The target was the biopolymer transporter ExbD from Xanthomonas.

Target sequence: MVTRTITLDLPQATNQPRVPLEPPAPIALRLDAEGQVFWNASPVSLQALQPRLTDTMRETAGNQPELRIAANQDAEYAVLAKVLAAAKNAQVQRIAFVQ

Starting minibinder: SKEEIKKELSEHGLKYNEDVPDEYLLLVIAVAKGKLKLTPKQKKKFVNELKEHADAEKIKDYIDVILNN

Computed backbone of the complex, before any changes:
């Protein structure tokens, strides 16, 4: 009887890869002088921004990434204001303005 | 929420102004808290955008916060 030889369903000989309490990498939002917004260097429309933030905040299981907002010095405040409002509406808890 | 915005404005001695879009009020709060730093040119640009929404007399407190932070 050697289920005792215990076929180890050791699916992984490696250490467990899950470190559930470490926060995800920060989200980098960049606003250029022309009013374009970039999410981690990829363009995103203002219209898509709030839904994408909402989905990301829900997927991070209460351990939210930090949102880092970098605005070009010539960016319009109307655009920056809408980005901040989208983040607040998506319930982003950690927002930093970076330069 | 508007109640959160009103609370944070009052903590900095500022009154809520209905003519200013709430998203701009969030930026004023961020400047007042020192979380958003602006150059003198940026301060002028922000103030000019605010003046498109409300009389300068009624938003003088916001303008003062922006110019002095």
């Amino acid at each position: 009887m050697v289920t005792r030889t215990i076929t180890l369903d050791l699916p992984q000989a490696t250490n467990q890869p899950r470190v559930p309490l470490e926060p995800p990498a920060p989200i980098a939002l960049r606003l250029d002088a022309e009013g374009q917004v970039f999410w981690n260097a990829s363009p995103v429309s203002l219209q898509a921004l709030q839904p994408r933030l909402t989905d990301t905040m829900r997927e991070t299981a209460g351990n939210q990434p930090e949102l880092r907002i970098a605005a070009n010095q010539d960016a319009e405040y109307a655009v920056l204001a809408k980005v901040l409002a989208a983040a607040k509406n998506a319930q982003v808890q950690r927002i930093a303005f970076v330069q | 929420s508007k109640e959160e915005i009103k609370k944070e404005l009052s903590e900095h001695g500022l009154k809520y102004n209905e003519d200013v879009p709430d998203e701009y009020l969030l930026l004023v709060i961020a400047v007042a808290k020192g979380k958003l730093k602006l150059t003198p040119k940026q301060k002028k640009k922000f103030v000019n955008e605010l003046k498109e929404h409300a009389d300068a007399e009624k938003i003088k407190d916001y303008i003062d916060v922006i110019l002095n932070n």

Every structure and every effect on binding described here was predicted by computer, and none was measured.

## Round 1: E49->L

In the binder's third helix, E49 lay against the target's Y77 and hydrogen-bonded to the backbone of Y77 and A78. Replacing it with leucine was predicted to be tolerated, with no real change, so the starting design remained the baseline.

Leucine cannot form those side-chain hydrogen bonds, and it only grazed the same residues. Elsewhere, binder Y24 traded target Y77 for A81, binder L26 reached target K88, and binder L27 lost target L84. The gains and losses may have roughly cancelled.

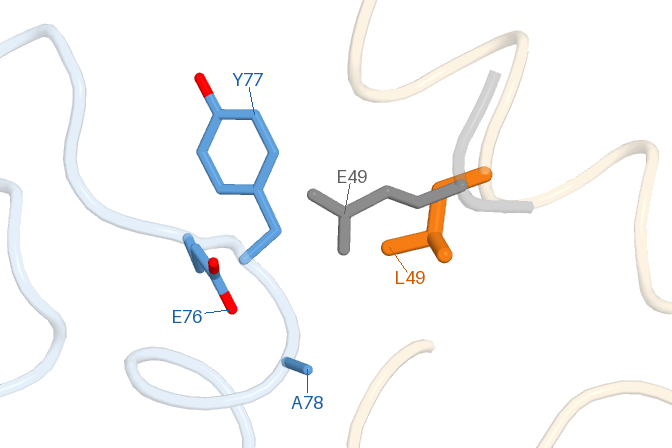
E49->L is shown with the old side chain in gray, the new one in orange, and target residues E76, Y77 and A78 in blue. These views use one predicted model apiece and draw its polar contacts as dashes; some don't hold up in repeat predictions, and the text doesn't count them.

## Round 2: H53->K

Farther along the binder's third helix, H53 had no consistent contact with the target. Lysine here was predicted to be strongly advantageous, and the mutation entered the baseline.

K53 made no lasting contact either, so direct interactions do not explain the gain. Lysine generally suits an exposed helix better than histidine does, and it may have steadied the binder's fold.

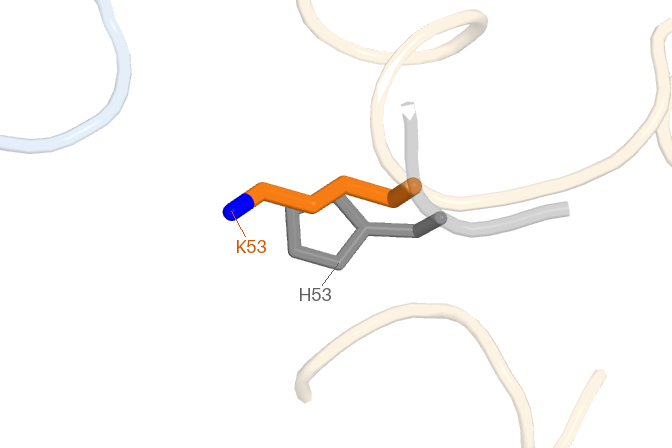
H53->K is shown with no target residue near enough to draw.

## Round 3: K45->F

In the new baseline, K45 of the binder's third helix rested against target D74, E76 and Y77. A phenylalanine in its place was predicted to be severely damaging, and K45 stayed.

The variant had no reliable binding pose from which to read contacts. Lysine plausibly fits because its hydrocarbon stem can lie against the tyrosine while its positive tip complements the acidic neighbors. A rigid, uncharged ring cannot do both.

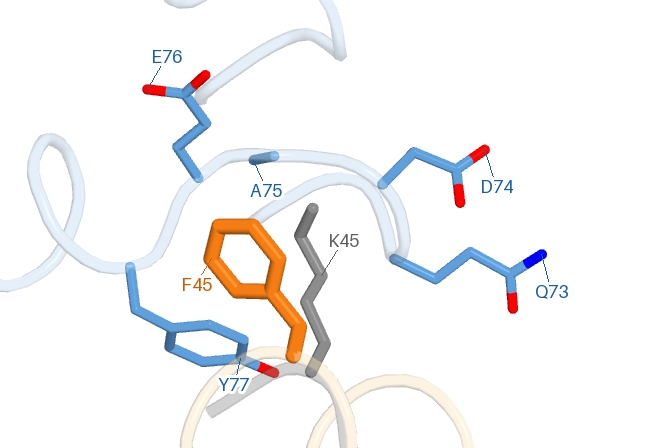
K45->F is overlaid on the earlier pose beside target residues Q73 through Y77.

## Round 4: K51->E

This mutation reversed the charge at binder K51, a third-helix residue with no persistent target contact. It was predicted to be advantageous and joined H53->K in the baseline.

E51 also stayed off the target, leaving the cause uncertain. A better balance of charges along the binder's helix is one possibility.

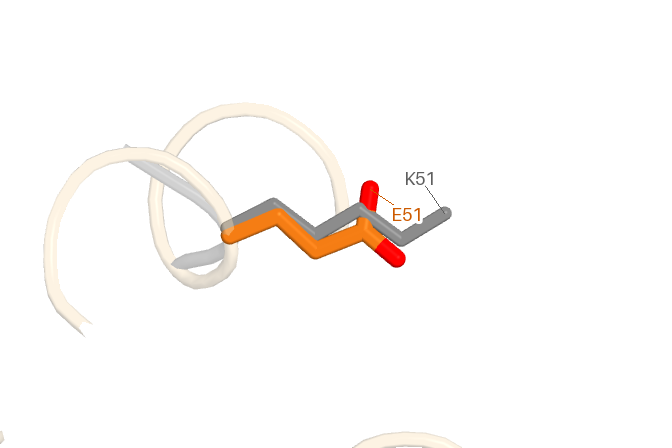
K51->E is shown without target residues, as none lies close enough.

## Round 5: L36->I

From a loop of the binder, L36 touched F97 on a target strand. Although isoleucine is an isomer of leucine, the swap was predicted to be highly damaging and was dropped.

I36 still touched F97 and also reached target L84, while binder E4 gained a salt bridge to target K88. However, binder L26 lost target L84, and binder E49 lost its hydrogen bond to the target's A78 backbone. Branching closer to the backbone may have disturbed the surrounding fit more than the added contacts helped.

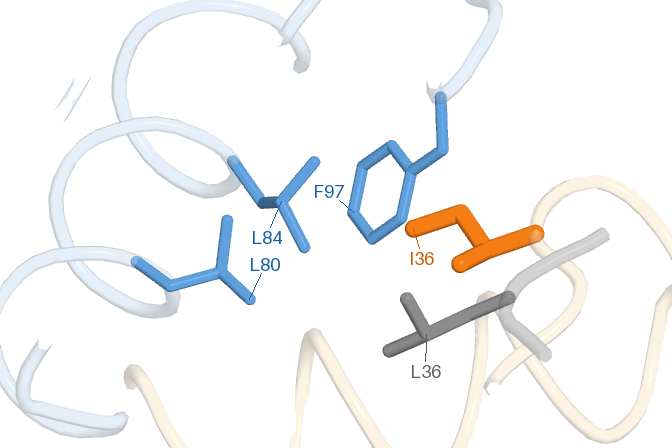
L36->I appears beside target L80, L84 and F97.

## Round 6: E49->Y

Binder E49 now touched target E76 as well as Y77, and still hydrogen-bonded to the backbone of Y77 and A78. Tyrosine at this position was predicted to be very damaging, so glutamate remained.

No dependable complex emerged. Since leucine had been tolerated, though on an earlier baseline, losing the hydrogen bonds is probably not the whole explanation. The aromatic ring may have been too bulky so near the target's backbone.

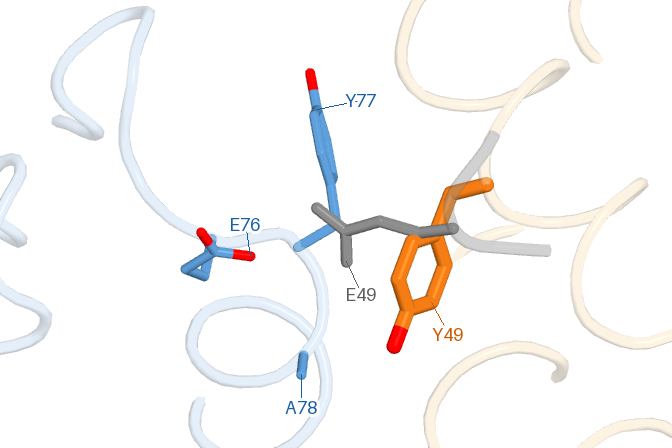
E49->Y appears with target E76, Y77 and A78.

## Round 7: E23->L

In the binder's second helix, E23 sat against target A81. Changing it to leucine was predicted to be severely damaging, and the baseline held.

The binder could no longer be placed with confidence. The old contact does not explain this, since leucine would ordinarily suit an alanine neighbor. Glutamate's charge may have mattered near target K82, although no salt bridge was modelled there.

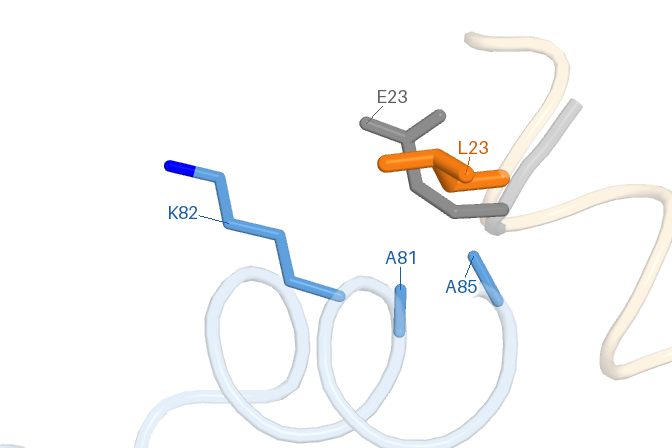
E23->L is drawn with target A81, K82 and A85.

## Round 8: F46->D

F46, in the binder's third helix, leaned on target Y77. The prediction for aspartate was strongly damaging, and the mutation was discarded.

The resulting pose was too uncertain to interpret. Putting a short, charged group where an aromatic ring had been probably removed hydrophobic support for Y77, and it may also have loosened the binder's own core.

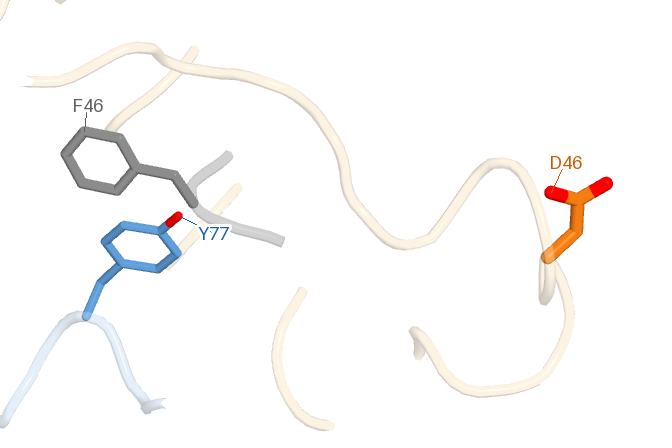
F46->D is superimposed on the earlier pose next to target Y77.

## Round 9: Y24->V

The binder's second-helix residue Y24 lay against target Y77 and A78 and hydrogen-bonded to the A78 backbone. Shortening it to valine was predicted to be highly damaging, so tyrosine was kept.

V24 had no stable hold on the target, and the binder shifted. Binder D22 formed a salt bridge with target K88, while binder E23 and L36 reached target A85 and L80, respectively. Meanwhile, binder L26 lost target A85 and K88, and binder L38 lost target Y77. Tyrosine's reach seems to have helped set the binder's orientation.

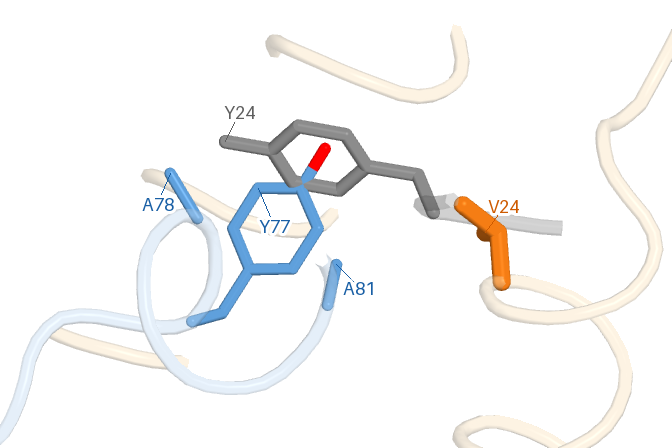
Y24->V is shown alongside target Y77, A78 and A81.

## Round 10: L36->K

Here lysine replaced the binder's loop residue L36, the neighbor of target F97. This was predicted to be very damaging and was not carried forward.

No trustworthy pose was found. A likely reason is the cost of bringing a charged group out of water and onto a hydrophobic patch.

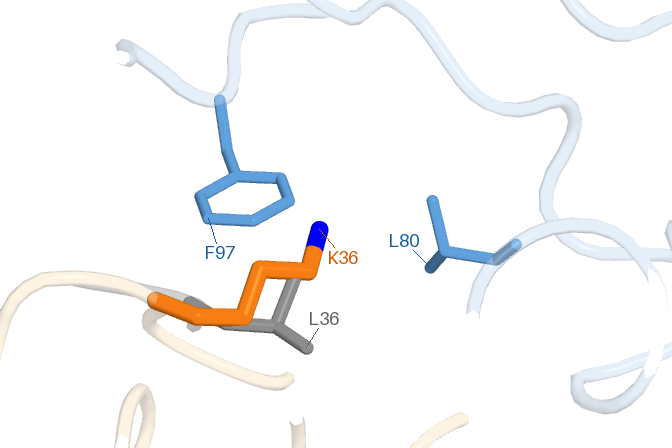
L36->K appears with target L80 and F97.

## Round 11: L36->V

Valine offered a smaller hydrophobic side chain where binder L36 met target F97. The mutation was predicted to be severely damaging, leaving the baseline unchanged.

The binder's placement became uncertain. Valine branches near the backbone as isoleucine does, but has less reach, which suggests that this position needed a particular shape as well as hydrophobicity.

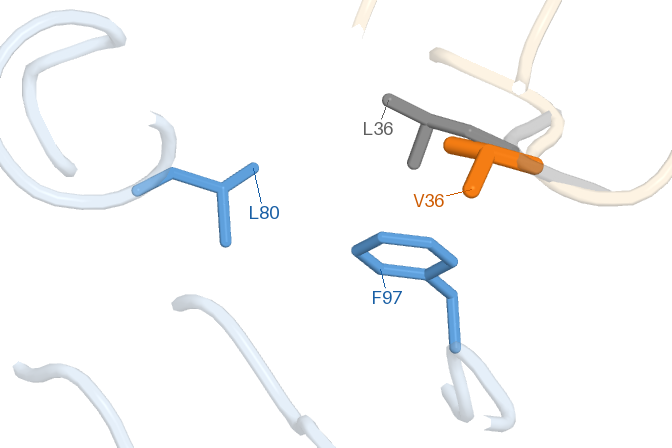
L36->V is overlaid on the earlier pose with target L80 and F97.

## Round 12: L36->A

Alanine trimmed binder L36, the loop's contact with target F97, to a methyl group. A strongly damaging effect was predicted, and leucine stayed.

Again there was no credible pose. Alanine adds neither charge nor branching, so simply removing leucine's bulk appears to have been enough to upset the interface or the loop.

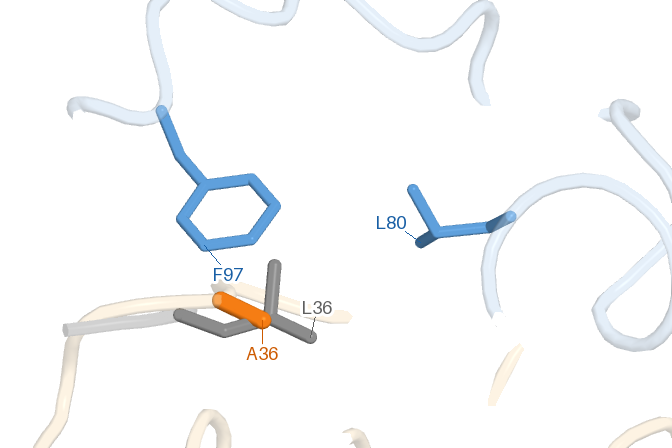
L36->A is drawn beside target L80 and F97.

## Round 13: Q42->H

Q42, in the binder's third helix, only brushed target Q73 and Y77. Histidine there was predicted to be highly damaging and was set aside.

The variant gave no reliable complex, and such faint contacts do not account for so large an effect. A rigid ring may have fitted poorly beside the target loop where flexible glutamine could adjust.

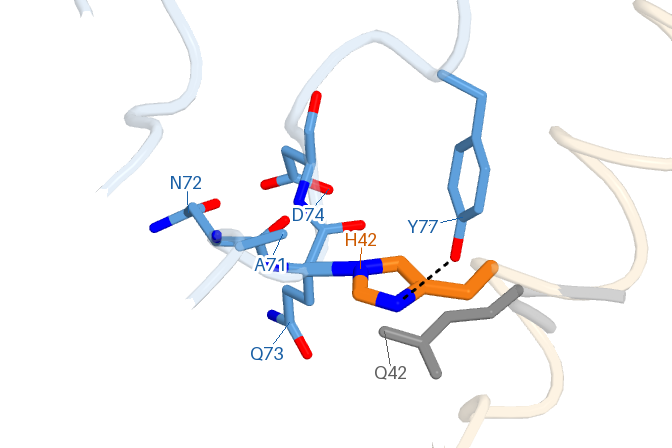
Q42->H is shown with target A71, N72, Q73, D74 and Y77.

## Round 14: A30->Y

The small A30 in the binder's second helix touched target F97. The much larger tyrosine was predicted to be tolerated but brought no clear benefit, so the baseline kept alanine.

Y30 contacted both target F97 and L84. Binder T39 reached target Q73, and binder Q42 hydrogen-bonded to the target's A75 backbone. Binder Y24 gained target A81 but lost its packing and hydrogen bond with A78, and binder L27 lost target L84. The ring apparently found room by rearranging the interface without improving it.

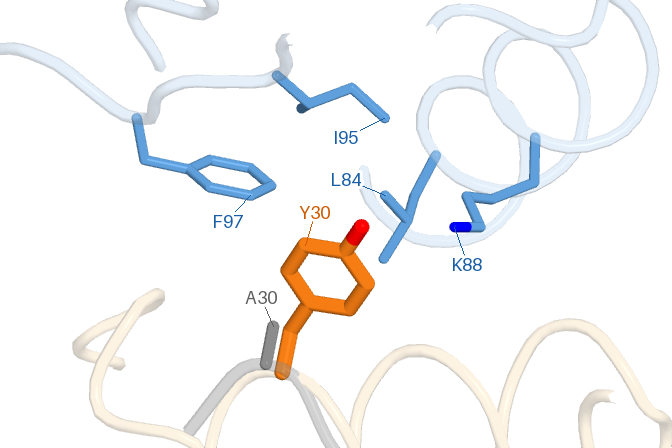
A30->Y appears among target L84, K88, I95 and F97.

## Round 15: L27->D

From the binder's second helix, L27 nestled against Y77, L80, A81 and L84 on the target helix. Aspartate was predicted to be severely damaging here and was rejected.

No convincing pose remained. Burying a negative charge against this largely nonpolar surface would probably be costly, and the shorter side chain could hardly replace leucine's packing.

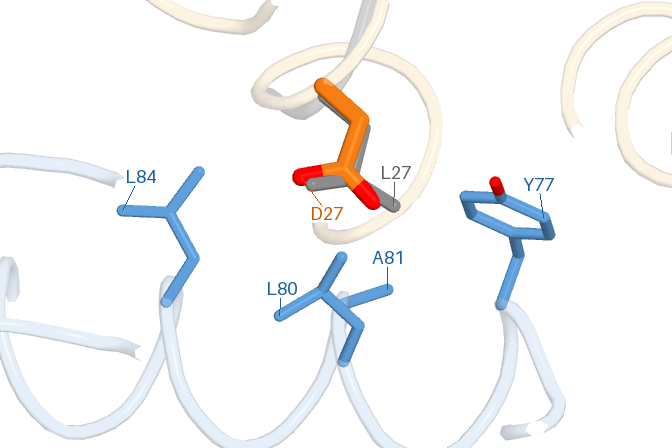
L27->D is superimposed on the earlier pose with target Y77, L80, A81 and L84.

## Round 16: L26->I

Binder L26, also in the second helix, spanned target L84, A85 and K88. Switching to isoleucine was predicted to be very damaging, and leucine was retained.

Of those partners, I26 kept only L84, and binder A30 lost target F97. Binder Q42 and K45 gained contacts with target Y77 and E76, respectively, but binder E49 came close to the like-charged target E76. The altered branching may have nudged the binder into poorer packing and some charge repulsion.

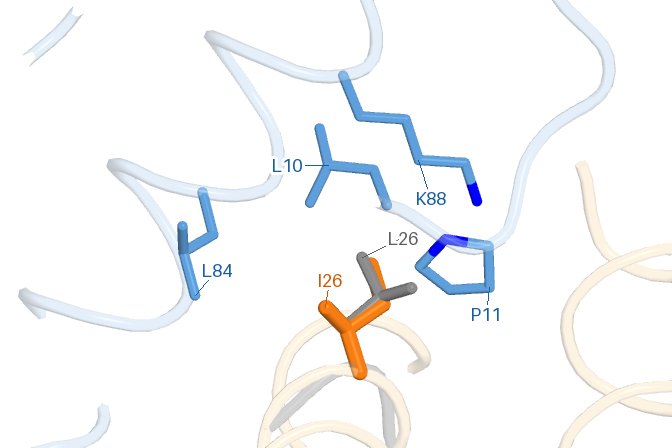
L26->I is shown with the old binder laid onto the new pose, beside target L10, P11, L84 and K88.

## The resulting design

The best design carried K51->E/H53->K, a pair predicted to be strongly advantageous over the start even though neither residue consistently touched the target.

Final sequence: SKEEIKKELSEHGLKYNEDVPDEYLLLVIAVAKGKLKLTPKQKKKFVNELEEKADAEKIKDYIDVILNN

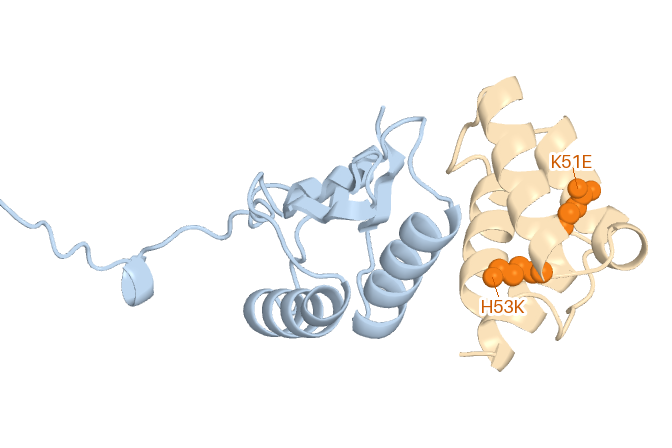
The whole final complex is shown with the target in pale blue, the binder in pale orange, and the side chains from K51->E/H53->K as orange spheres.

## What ExbD wants from a binder

The predictions favored close hydrophobic packing along the target helix from Y77 to K88 and against the target's F97. On the binder, that meant leucine at positions 26, 27 and 36. Shape appeared to matter, since even isoleucine was damaging at 26 and 36. Binder position 30 was more forgiving, accepting alanine or tyrosine.

Around target Y77, the predictions favored the binder's aromatic Y24 and F46, positive K45 and flexible Q42. Binder L38 also touched Y77 but was never varied. Binder position 49 accepted glutamate, which bonded to the target backbone, or leucine in the starting design, but not tyrosine. At binder position 23, glutamate was preferred to leucine.

The modelled results argue against putting charges into the hydrophobic contacts, shrinking binder Y24 or L36, or adding rings at binder positions 42, 45 and 49. They favor preserving this interface and exploring the charged surface of the binder's third helix, away from the target.